Mutations in an antibody Fv directed at a Streptomyces IclR family regulator

The target is an IclR family transcriptional regulator from Streptomyces. The site is a mostly helical surface where charged side chains surround a small nonpolar patch.

Target sequence: MGADHSQKDSTPTLIGSVQRALRLVEAMHAEGEATAKRLSRVTGIPLPTVYHLLRTLSHEGYVRREHGAFRLAEDLPLAS

Starting Fv: VH: QITLKESGPTLVKPTQTLTLTCTVSGFSLSSKEVHWIRQPPGKALEWLGVIYIFDRKDYNAAFMSRLTITKDNSKNQVVLTMNNMDPVDTATYYCARALSVGDPFAYWGQGTLVTVSS VL: DIQMTQSPSSLSASVGDRVTITCKASQDIDNDLAWYQQKPGKAPKLLIYDASNRHTGVPDRFSGSGYGTDFTFTISSLQPEDIATYFCQQDDNLPFTFGQGTKLEIK

This is the structural model for those sequences.
Amino acid sequence: MGADHSQKDSTPTLIGSVQRALRLVEAMHAEGEATAKRLSRVTGIPLPTVYHLLRTLSHEGYVRREHGAFRLAEDLPLAS
Amino acid sequence: QITLKESGPTLVKPTQTLTLTCTVSGFSLSSKEVHWIRQPPGKALEWLGVIYIFDRKDYNAAFMSRLTITKDNSKNQVVLTMNNMDPVDTATYYCARALSVGDPFAYWGQGTLVTVSS
Amino acid sequence: DIQMTQSPSSLSASVGDRVTITCKASQDIDNDLAWYQQKPGKAPKLLIYDASNRHTGVPDRFSGSGYGTDFTFTISSLQPEDIATYFCQQDDNLPFTFGQGTKLEIK
Repeated sequence: MGADHSQKDSTPTLIGSVQRALRLVEAMHAEGEATAKRLSRVTGIPLPTVYHLLRTLSHEGYVRREHGAFRLAEDLPLAS
Repeated sequence: QITLKESGPTLVKPTQTLTLTCTVSGFSLSSKEVHWIRQPPGKALEWLGVIYIFDRKDYNAAFMSRLTITKDNSKNQVVLTMNNMDPVDTATYYCARALSVGDPFAYWGQGTLVTVSS
Repeated sequence: DIQMTQSPSSLSASVGDRVTITCKASQDIDNDLAWYQQKPGKAPKLLIYDASNRHTGVPDRFSGSGYGTDFTFTISSLQPEDIATYFCQQDDNLPFTFGQGTKLEIK
């Protein structure tokens, strides 16, 4: 009687750009604010991609740029 | 109060492995990265590497074949391991942390002199 | 790697003098440059970041300027306690690199 079954599930499809955006959010939360270059180093995300993601997050009101650094917005756009 | 303190041996023989520990206080290793930097006597500082708040690390290419940086968040410790030490590796070794955004290194340990000698 | 070249290597000046130290980067680093003070047997102390911003608690006599490859650090009126080695560091690209330092002494 062996355990010959596989515990290997179908790996769920993950959307990489969402994962990277969340990693940027986590980094900004932990450090308070950071430049795009620092966020790129901390997360390992290429700098052009960091700028694209930060632009999207800023457009949606989740991130602000102040004095060359990025931070999470204090008033998140979660109201309807 | 933010502090960093290096500890480990002060004398190492050529070919041996150096292990240094940086003990931090006043901040969490889940919130801030820690860098290792060394200074050979009378020479410029050399950046060795960094361990980030996530599972990422970056090493100076000049040392990466012999350099490992690890951490234990629960012990507030960052560990530098450098293999195959040579007399040219004699230096004061520092751990350091940047201040906020954009700042290079605002917080430094006192440093520990490591001498590599036959 | 980005090389940082400081000038001069050593400098002797009188109390009250204006002191100027320069740093050149081997490639464009925007304003990603810091200046440090280091006294013998001590860790470096951050003075200036982003080329021109004084770190908290740093006296007004210390200033920096520059962009791109050419950077200047100035002590407007030298004080006795400013005897130290001063050096620059780029934080534009890894590996971070440092100038060789300028040893400042009082005449």

All structures and changes in binding described here are computed from modelled interfaces, and none is measured. H: and L: mark the binder's heavy and light chains, target residues carry no prefix, and numbering is sequential along each chain.

In the starting model, H:Tyr52, H:Ile53 and H:Phe54 of CDR-H2 gather around Val42, with H:Arg56 against Thr43 and Gly44. H:Glu33 forms a salt bridge with Arg38, H:Val101 rests on the target's Glu33, and the light chain meets Lys37 and Arg41. Each step mutates the current lead, initially this design, and is compared with it.

1. The combination H:Y52F/L:D91W/L:F96D is predicted to bind far more weakly. In the lead, H:Tyr52 lies against Arg41 and Val42, the L:Asp91 backbone hydrogen-bonds to Arg41, and L:Phe96 touches the same arginine. The variant cannot be placed reliably on the target. Remodelling so much of the space around Arg41 is a plausible cause, but no single mutation can be blamed. The starting design remains the lead.

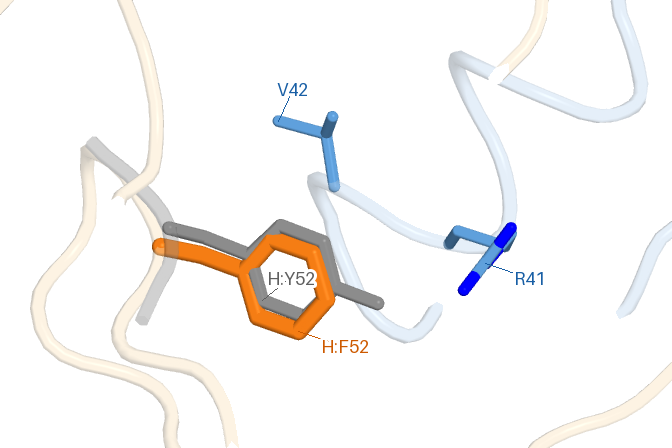
H:Y52F beside Arg41 and Val42, with the old side chain in gray, the new one in orange and target residues in blue. Dashes in these pictures mark polar contacts in a single prediction; the text follows the consensus of the predictions, so the two can differ.

2. H:K32Y comes out far behind in the prediction. H:Lys32, in CDR-H1, only grazes Ala30 and Glu31, and the tyrosine variant has no dependable binding geometry. A rigid ring may fit poorly where a flexible, positive side chain sat near an acid, although such light contacts do not explain so large a loss.

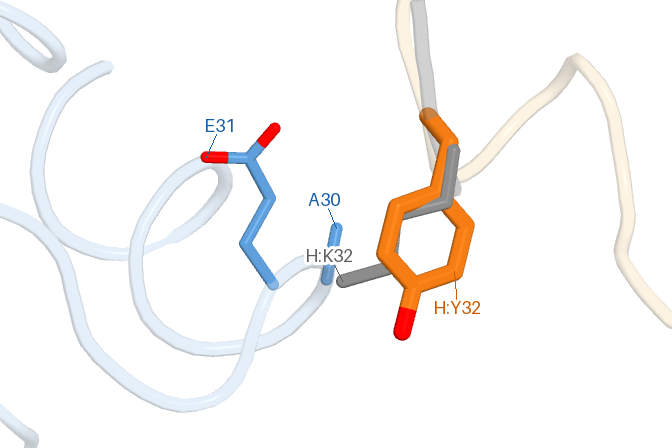
H:K32Y near Ala30 and Glu31, with the variant laid onto the earlier design's pose.

3. H:V101G is predicted to improve binding and becomes the current lead. The CDR-H3 valine rested on the target's Glu33, whereas glycine just reaches Glu31. The contact of H:Ile53 with Val42, the L:Asp32 salt bridge to Lys37 and the L:Asp91 hydrogen bond to Arg41 also disappear. The contacts therefore do not account for the gain; glycine may let the loop adopt a less strained shape.

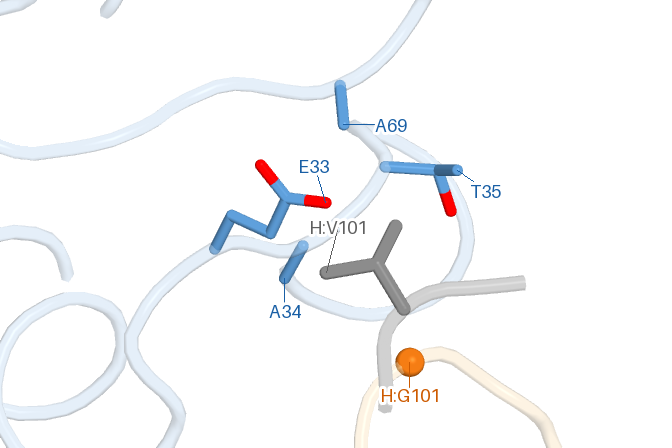
H:V101G with target residues Glu33, Ala34 and Thr35.

4. With H:I53M/H:G102T/H:A106G, the Fv is predicted to bind more tightly, and all three mutations are carried forward. H:Ile53 only brushed Ala30, but the longer methionine spreads over Ala27, Ala30 and Val42. H:Thr102 lightly meets Glu31 and Arg38, while H:Gly106 makes no lasting contact. New hydrogen bonds join H:Lys32 to the Ala30 backbone and the H:Gly101 backbone to Glu31, and H:Asp103 gains a salt bridge with Arg38. Both nonpolar coverage and a better-seated CDR-H3 may contribute, but their shares cannot be separated.

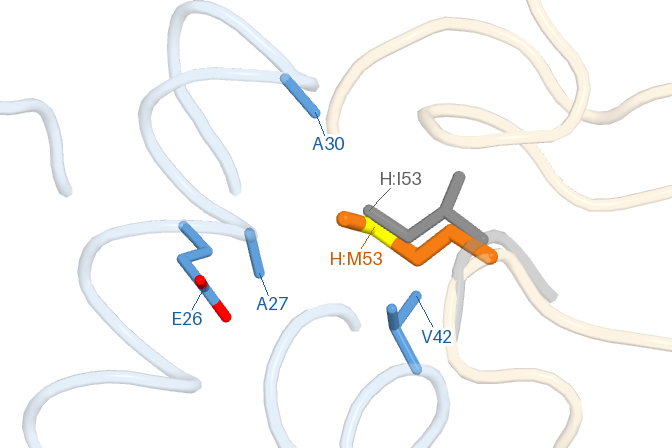
H:I53M with Glu26, Ala27, Ala30 and Val42.

5. H:M53W/H:D103Q is computed to be strongly unfavorable. Tryptophan still touches Ala27 and Ala30 but loses Val42, and neighboring H:Phe54 leaves Thr43. Glutamine replaces the salt bridges from H:Asp103 to Arg38 and Arg41 with a neutral hydrogen bond to Arg41. Lost charge pairing, an oversized ring or both could be responsible.

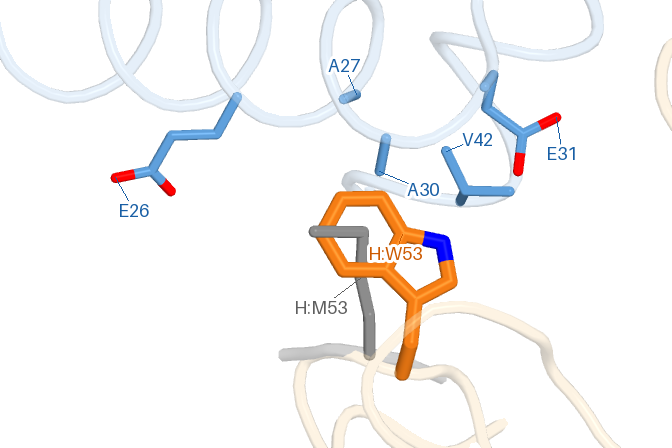
H:M53W with Glu26, Ala27, Ala30, Glu31 and Val42.

6. The reversion H:G101V is predicted to impair binding. Valine regains contact with the target's Glu33 and keeps a main-chain hydrogen bond with Thr35, and the H:Ser100 backbone now bonds to Arg38. However, the backbone bond to Glu31 is lost, as is the contact of H:Phe54 with Thr43. Together with step 3, this suggests that backbone placement matters more here than side-chain packing.

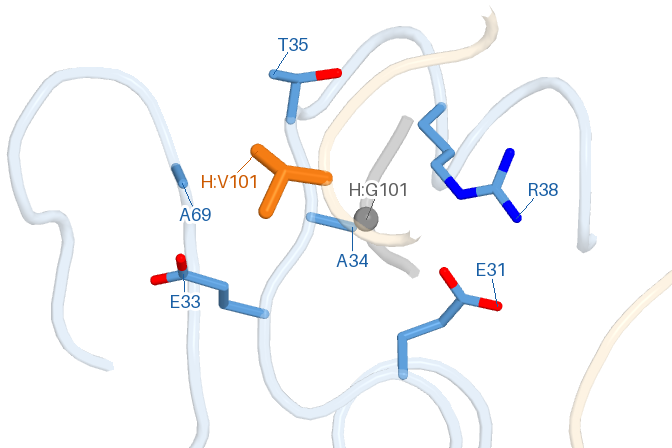
H:G101V with target residues Glu31, Glu33, Thr35 and Arg38.

7. The H:K32Y/H:G101V/H:T102G variant is expected to be a much weaker binder. It alters the residues that hydrogen-bond to Ala30, Glu31 and Thr35, and no trustworthy complex emerges. H:K32Y and H:G101V were each unfavorable alone, so the result says little about H:T102G.

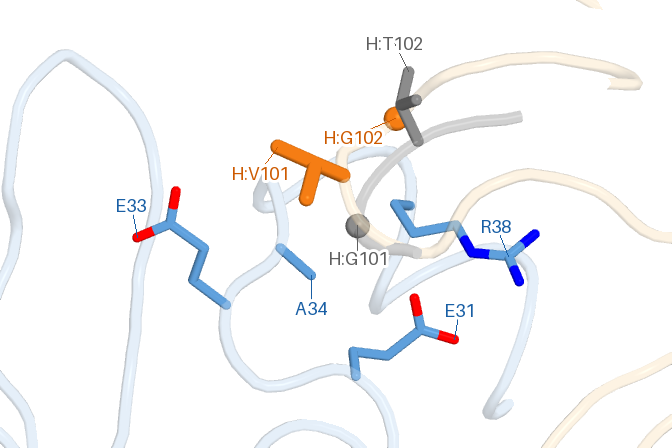
H:G101V/H:T102G near target residues Glu31, Glu33, Ala34 and Arg38, with the variant laid onto the earlier design's pose.

8. H:E33Y comes out behind in the prediction. H:Glu33, in CDR-H1, pairs with Arg38 but sits close to the like-charged Glu31. Tyrosine hydrogen-bonds to Glu31 and leans on it and Val42, while the salt bridge disappears and H:Phe54 loses Val42 and Thr43. Relieving the repulsion apparently does not repay these losses.

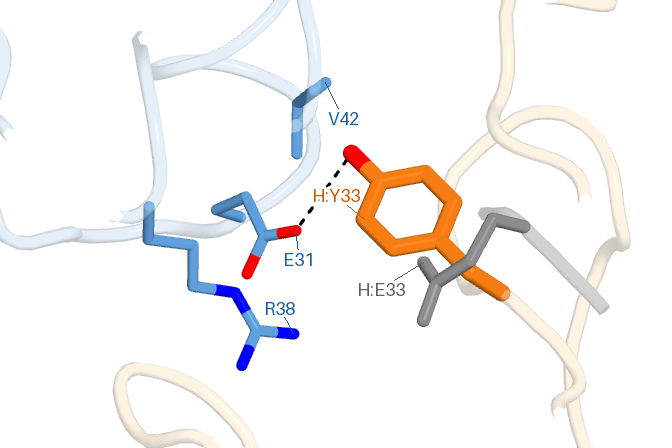
H:E33Y with Glu31, Arg38 and Val42.

9. H:E33D leaves predicted binding essentially unchanged, and the current lead stands. Aspartate keeps both the salt bridge with Arg38 and the proximity to Glu31. The position seems to accept either side-chain length as long as the carboxylate remains.

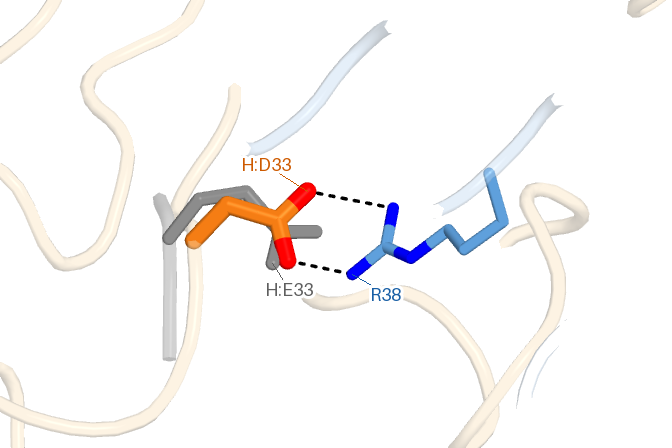
H:E33D beside Arg38.

10. The H:E33H variant is predicted to bind more weakly. Like tyrosine, histidine hydrogen-bonds to Glu31 and touches Val42 but forms no salt bridge with Arg38. H:Arg56 also loses its packing against Thr43, and H:Asp103 its packing against Arg41. Since both rings fall behind while aspartate holds level, charge pairing with Arg38 is probably this position's main contribution.

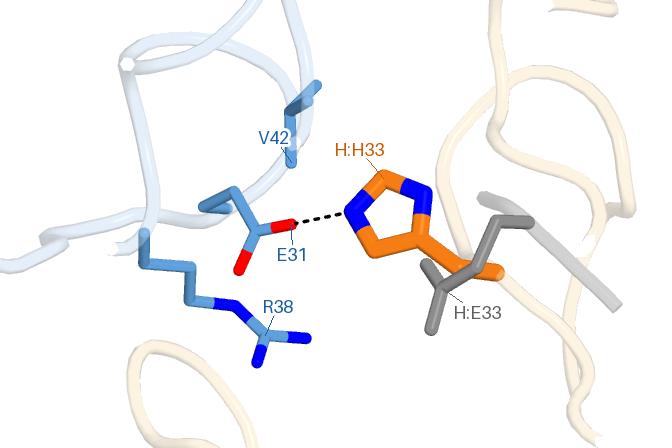
H:E33H with Glu31, Arg38 and Val42.

11. H:R56Y is computed to be about neutral and is not retained. Tyrosine covers Thr43 and Gly44 as arginine did, without the hydrogen bond to the Arg41 backbone. H:Met53 loses Ala30 and Val42, and H:Phe54 loses Val42. Covering this edge of the site may be enough for the position, though the contacts do not explain why the other losses cost so little.

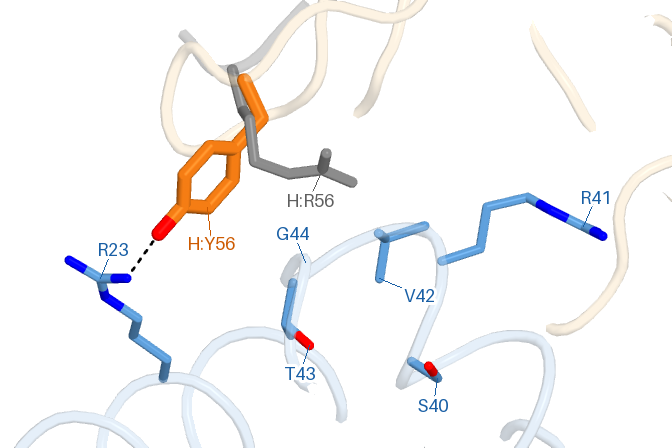
H:R56Y with Arg41, Val42, Thr43 and Gly44.

12. L:D32Q comes out level with the current lead in the prediction and is set aside. In that lead, L:Asp32 of CDR-L1 again forms a salt bridge with Lys37, whereas glutamine has no persistent partner. The pair may be worth little because water competes for both charges, as is common at the rim of an interface.

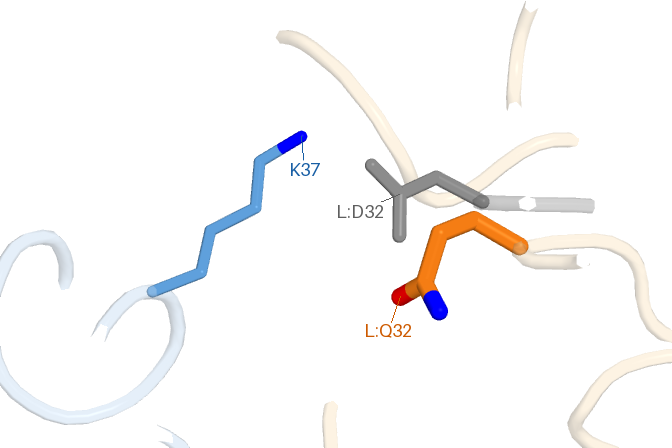
L:D32Q beside Lys37.

13. L:D92G makes no appreciable difference to predicted binding, so the aspartate stays. This CDR-L3 residue hydrogen-bonds to Arg41 through its backbone, while glycine only skims Lys37 and Arg41. As in step 12, a polar light-chain contact appears dispensable when removed alone.

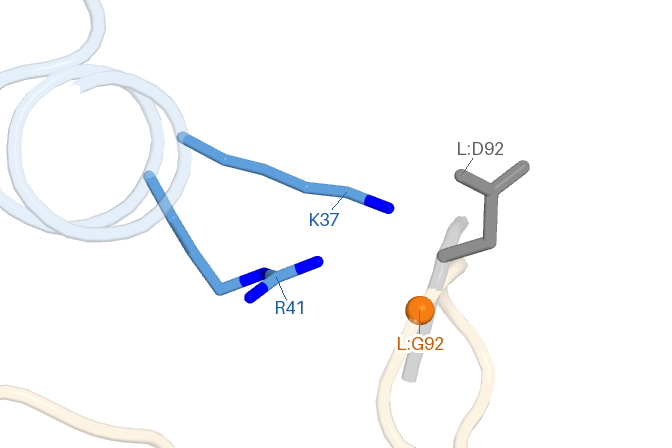
L:D92G with Lys37 and Arg41.

14. The H:K32R variant is expected to bind about as well as the current lead, which is kept. Arginine makes the same hydrogen bond to the Ala30 backbone as lysine. Set against the tyrosine of step 2, this suggests that a long, flexible, positive hydrogen-bond donor suits the position.

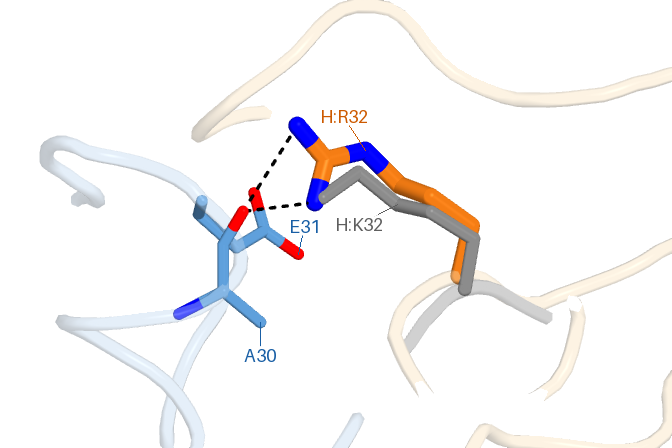
H:K32R with Ala30 and Glu31.

15. H:M53L/H:G101V/H:T102G is predicted to impair binding severely. It replaces the methionine lying across Ala27, Ala30 and Val42 and reverts the CDR-H3 residues beside Glu31, and the model finds no convincing placement. The loss exceeds that of H:G101V alone, so the branched leucine, the removal of threonine or their combination probably adds to it.

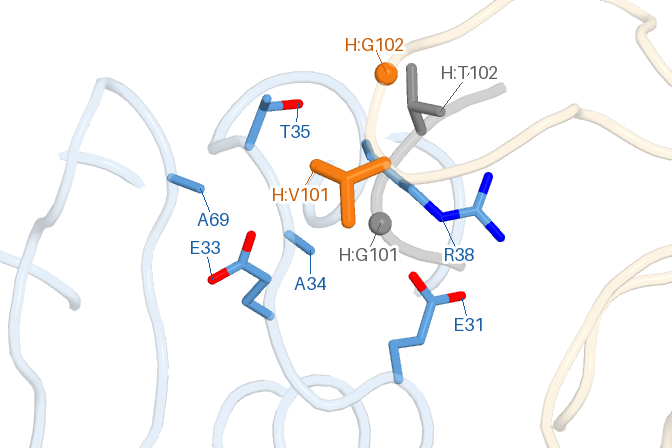
H:G101V/H:T102G with target residues Glu31, Glu33, Thr35 and Arg38.

16. H:F54W/H:G101V/L:F96D is computed to be unfavorable. Tryptophan trades Arg23 for Ala27, valine meets the target's Glu33 and Ala34 but loses the bond to Glu31, and L:Asp96 replaces ring packing with a salt bridge to Arg41. Elsewhere, H:Tyr52 bonds to the Arg41 backbone, and H:Asp103 pairs with Lys37 and lies against Arg38. In exchange, H:Lys32 and H:Met53 release Ala30, and H:Arg56 leaves Gly44. H:G101V alone gives a comparable setback, so the effects of the other two mutations remain unresolved.

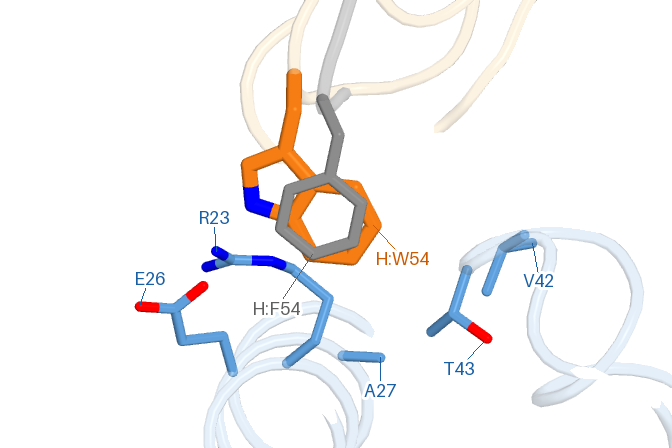
H:F54W with Arg23, Glu26, Ala27, Val42 and Thr43.

17. H:E33D/H:A98S comes out ahead in the prediction and becomes the current lead. Aspartate preserves the salt bridge with Arg38. At the base of CDR-H3, H:Ala98 scarcely reached that arginine, but serine, with its small added hydroxyl, hydrogen-bonds to it. Because H:E33D alone was neutral in step 9, the gain probably comes from serine, possibly helped by the shorter acid nearby.

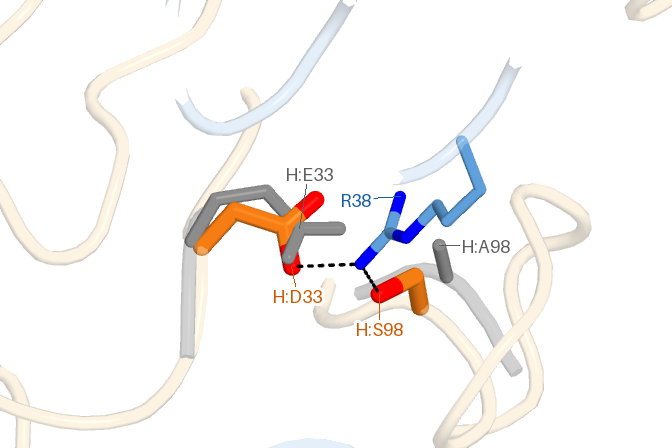
H:E33D/H:A98S beside Arg38.

18. With L:D30S/L:N93E, predicted binding stays about the same, and neither mutation is kept. Neither L:Asp30 nor its serine replacement holds a contact with the target, and L:Glu93 only brushes Arg41, as asparagine did. Merely placing an acid near this arginine, without forming a salt bridge, appears to offer little.

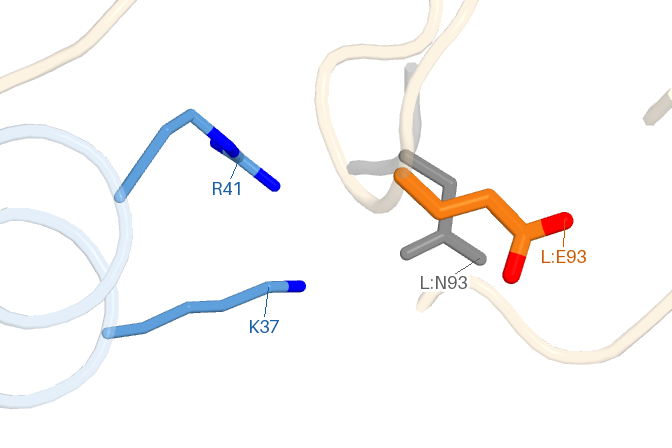
L:N93E with Lys37 and Arg41.

The best design overall is the lead from step 17, which carries H:E33D/H:I53M/H:A98S/H:V101G/H:G102T/H:A106G and an unchanged light chain. It is predicted to bind far more tightly than the starting Fv, with moderate confidence in the modelled interface.

Final Fv: VH: QITLKESGPTLVKPTQTLTLTCTVSGFSLSSKDVHWIRQPPGKALEWLGVIYMFDRKDYNAAFMSRLTITKDNSKNQVVLTMNNMDPVDTATYYCARSLSGTDPFGYWGQGTLVTVSS VL: DIQMTQSPSSLSASVGDRVTITCKASQDIDNDLAWYQQKPGKAPKLLIYDASNRHTGVPDRFSGSGYGTDFTFTISSLQPEDIATYFCQQDDNLPFTFGQGTKLEIK

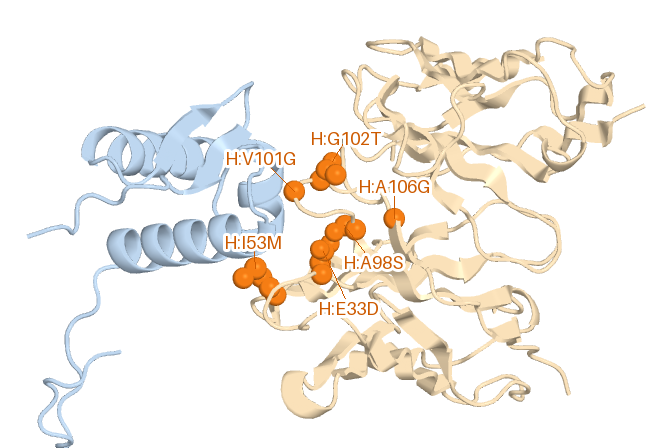
The whole final complex, with the target in pale blue, the binder in pale orange and side chains that differ from the start as orange spheres.

For this target, the predictions favor a binder that surrounds Arg38 and Arg41 with well-placed acids and hydrogen-bond partners. Arg38 is best served by a carboxylate at H:33, a small hydroxyl at H:98 and aspartate at H:103, which also pairs with Arg41. The rings of H:Tyr52 and L:Phe96 lie against Arg41, although neither they nor H:Asp103 were changed in isolation.

On the patch formed by Ala27, Ala30 and Val42, the favored designs place a flexible, nonpolar methionine at H:53 beside the aromatic H:Phe54. Glycine is preferred to valine at H:101, where the backbone bonds to Glu31, and either lysine or arginine at H:32 can bond to the Ala30 backbone. The tested changes at H:56, L:30, L:32, L:92 and L:93 are tolerated without predicted benefit.

The predictions argue against tyrosine at H:32, valine at H:101 and a ring in place of the acid at H:33. They also disfavor tryptophan at H:53 combined with loss of the H:103 charge, and the joint replacement of H:Tyr52, L:Asp91 and L:Phe96 tried around Arg41. Added contacts are not enough for a predicted gain: the favored design keeps its charge pairing with Arg38, its backbone bond to Glu31 and its cover over Val42 all at once.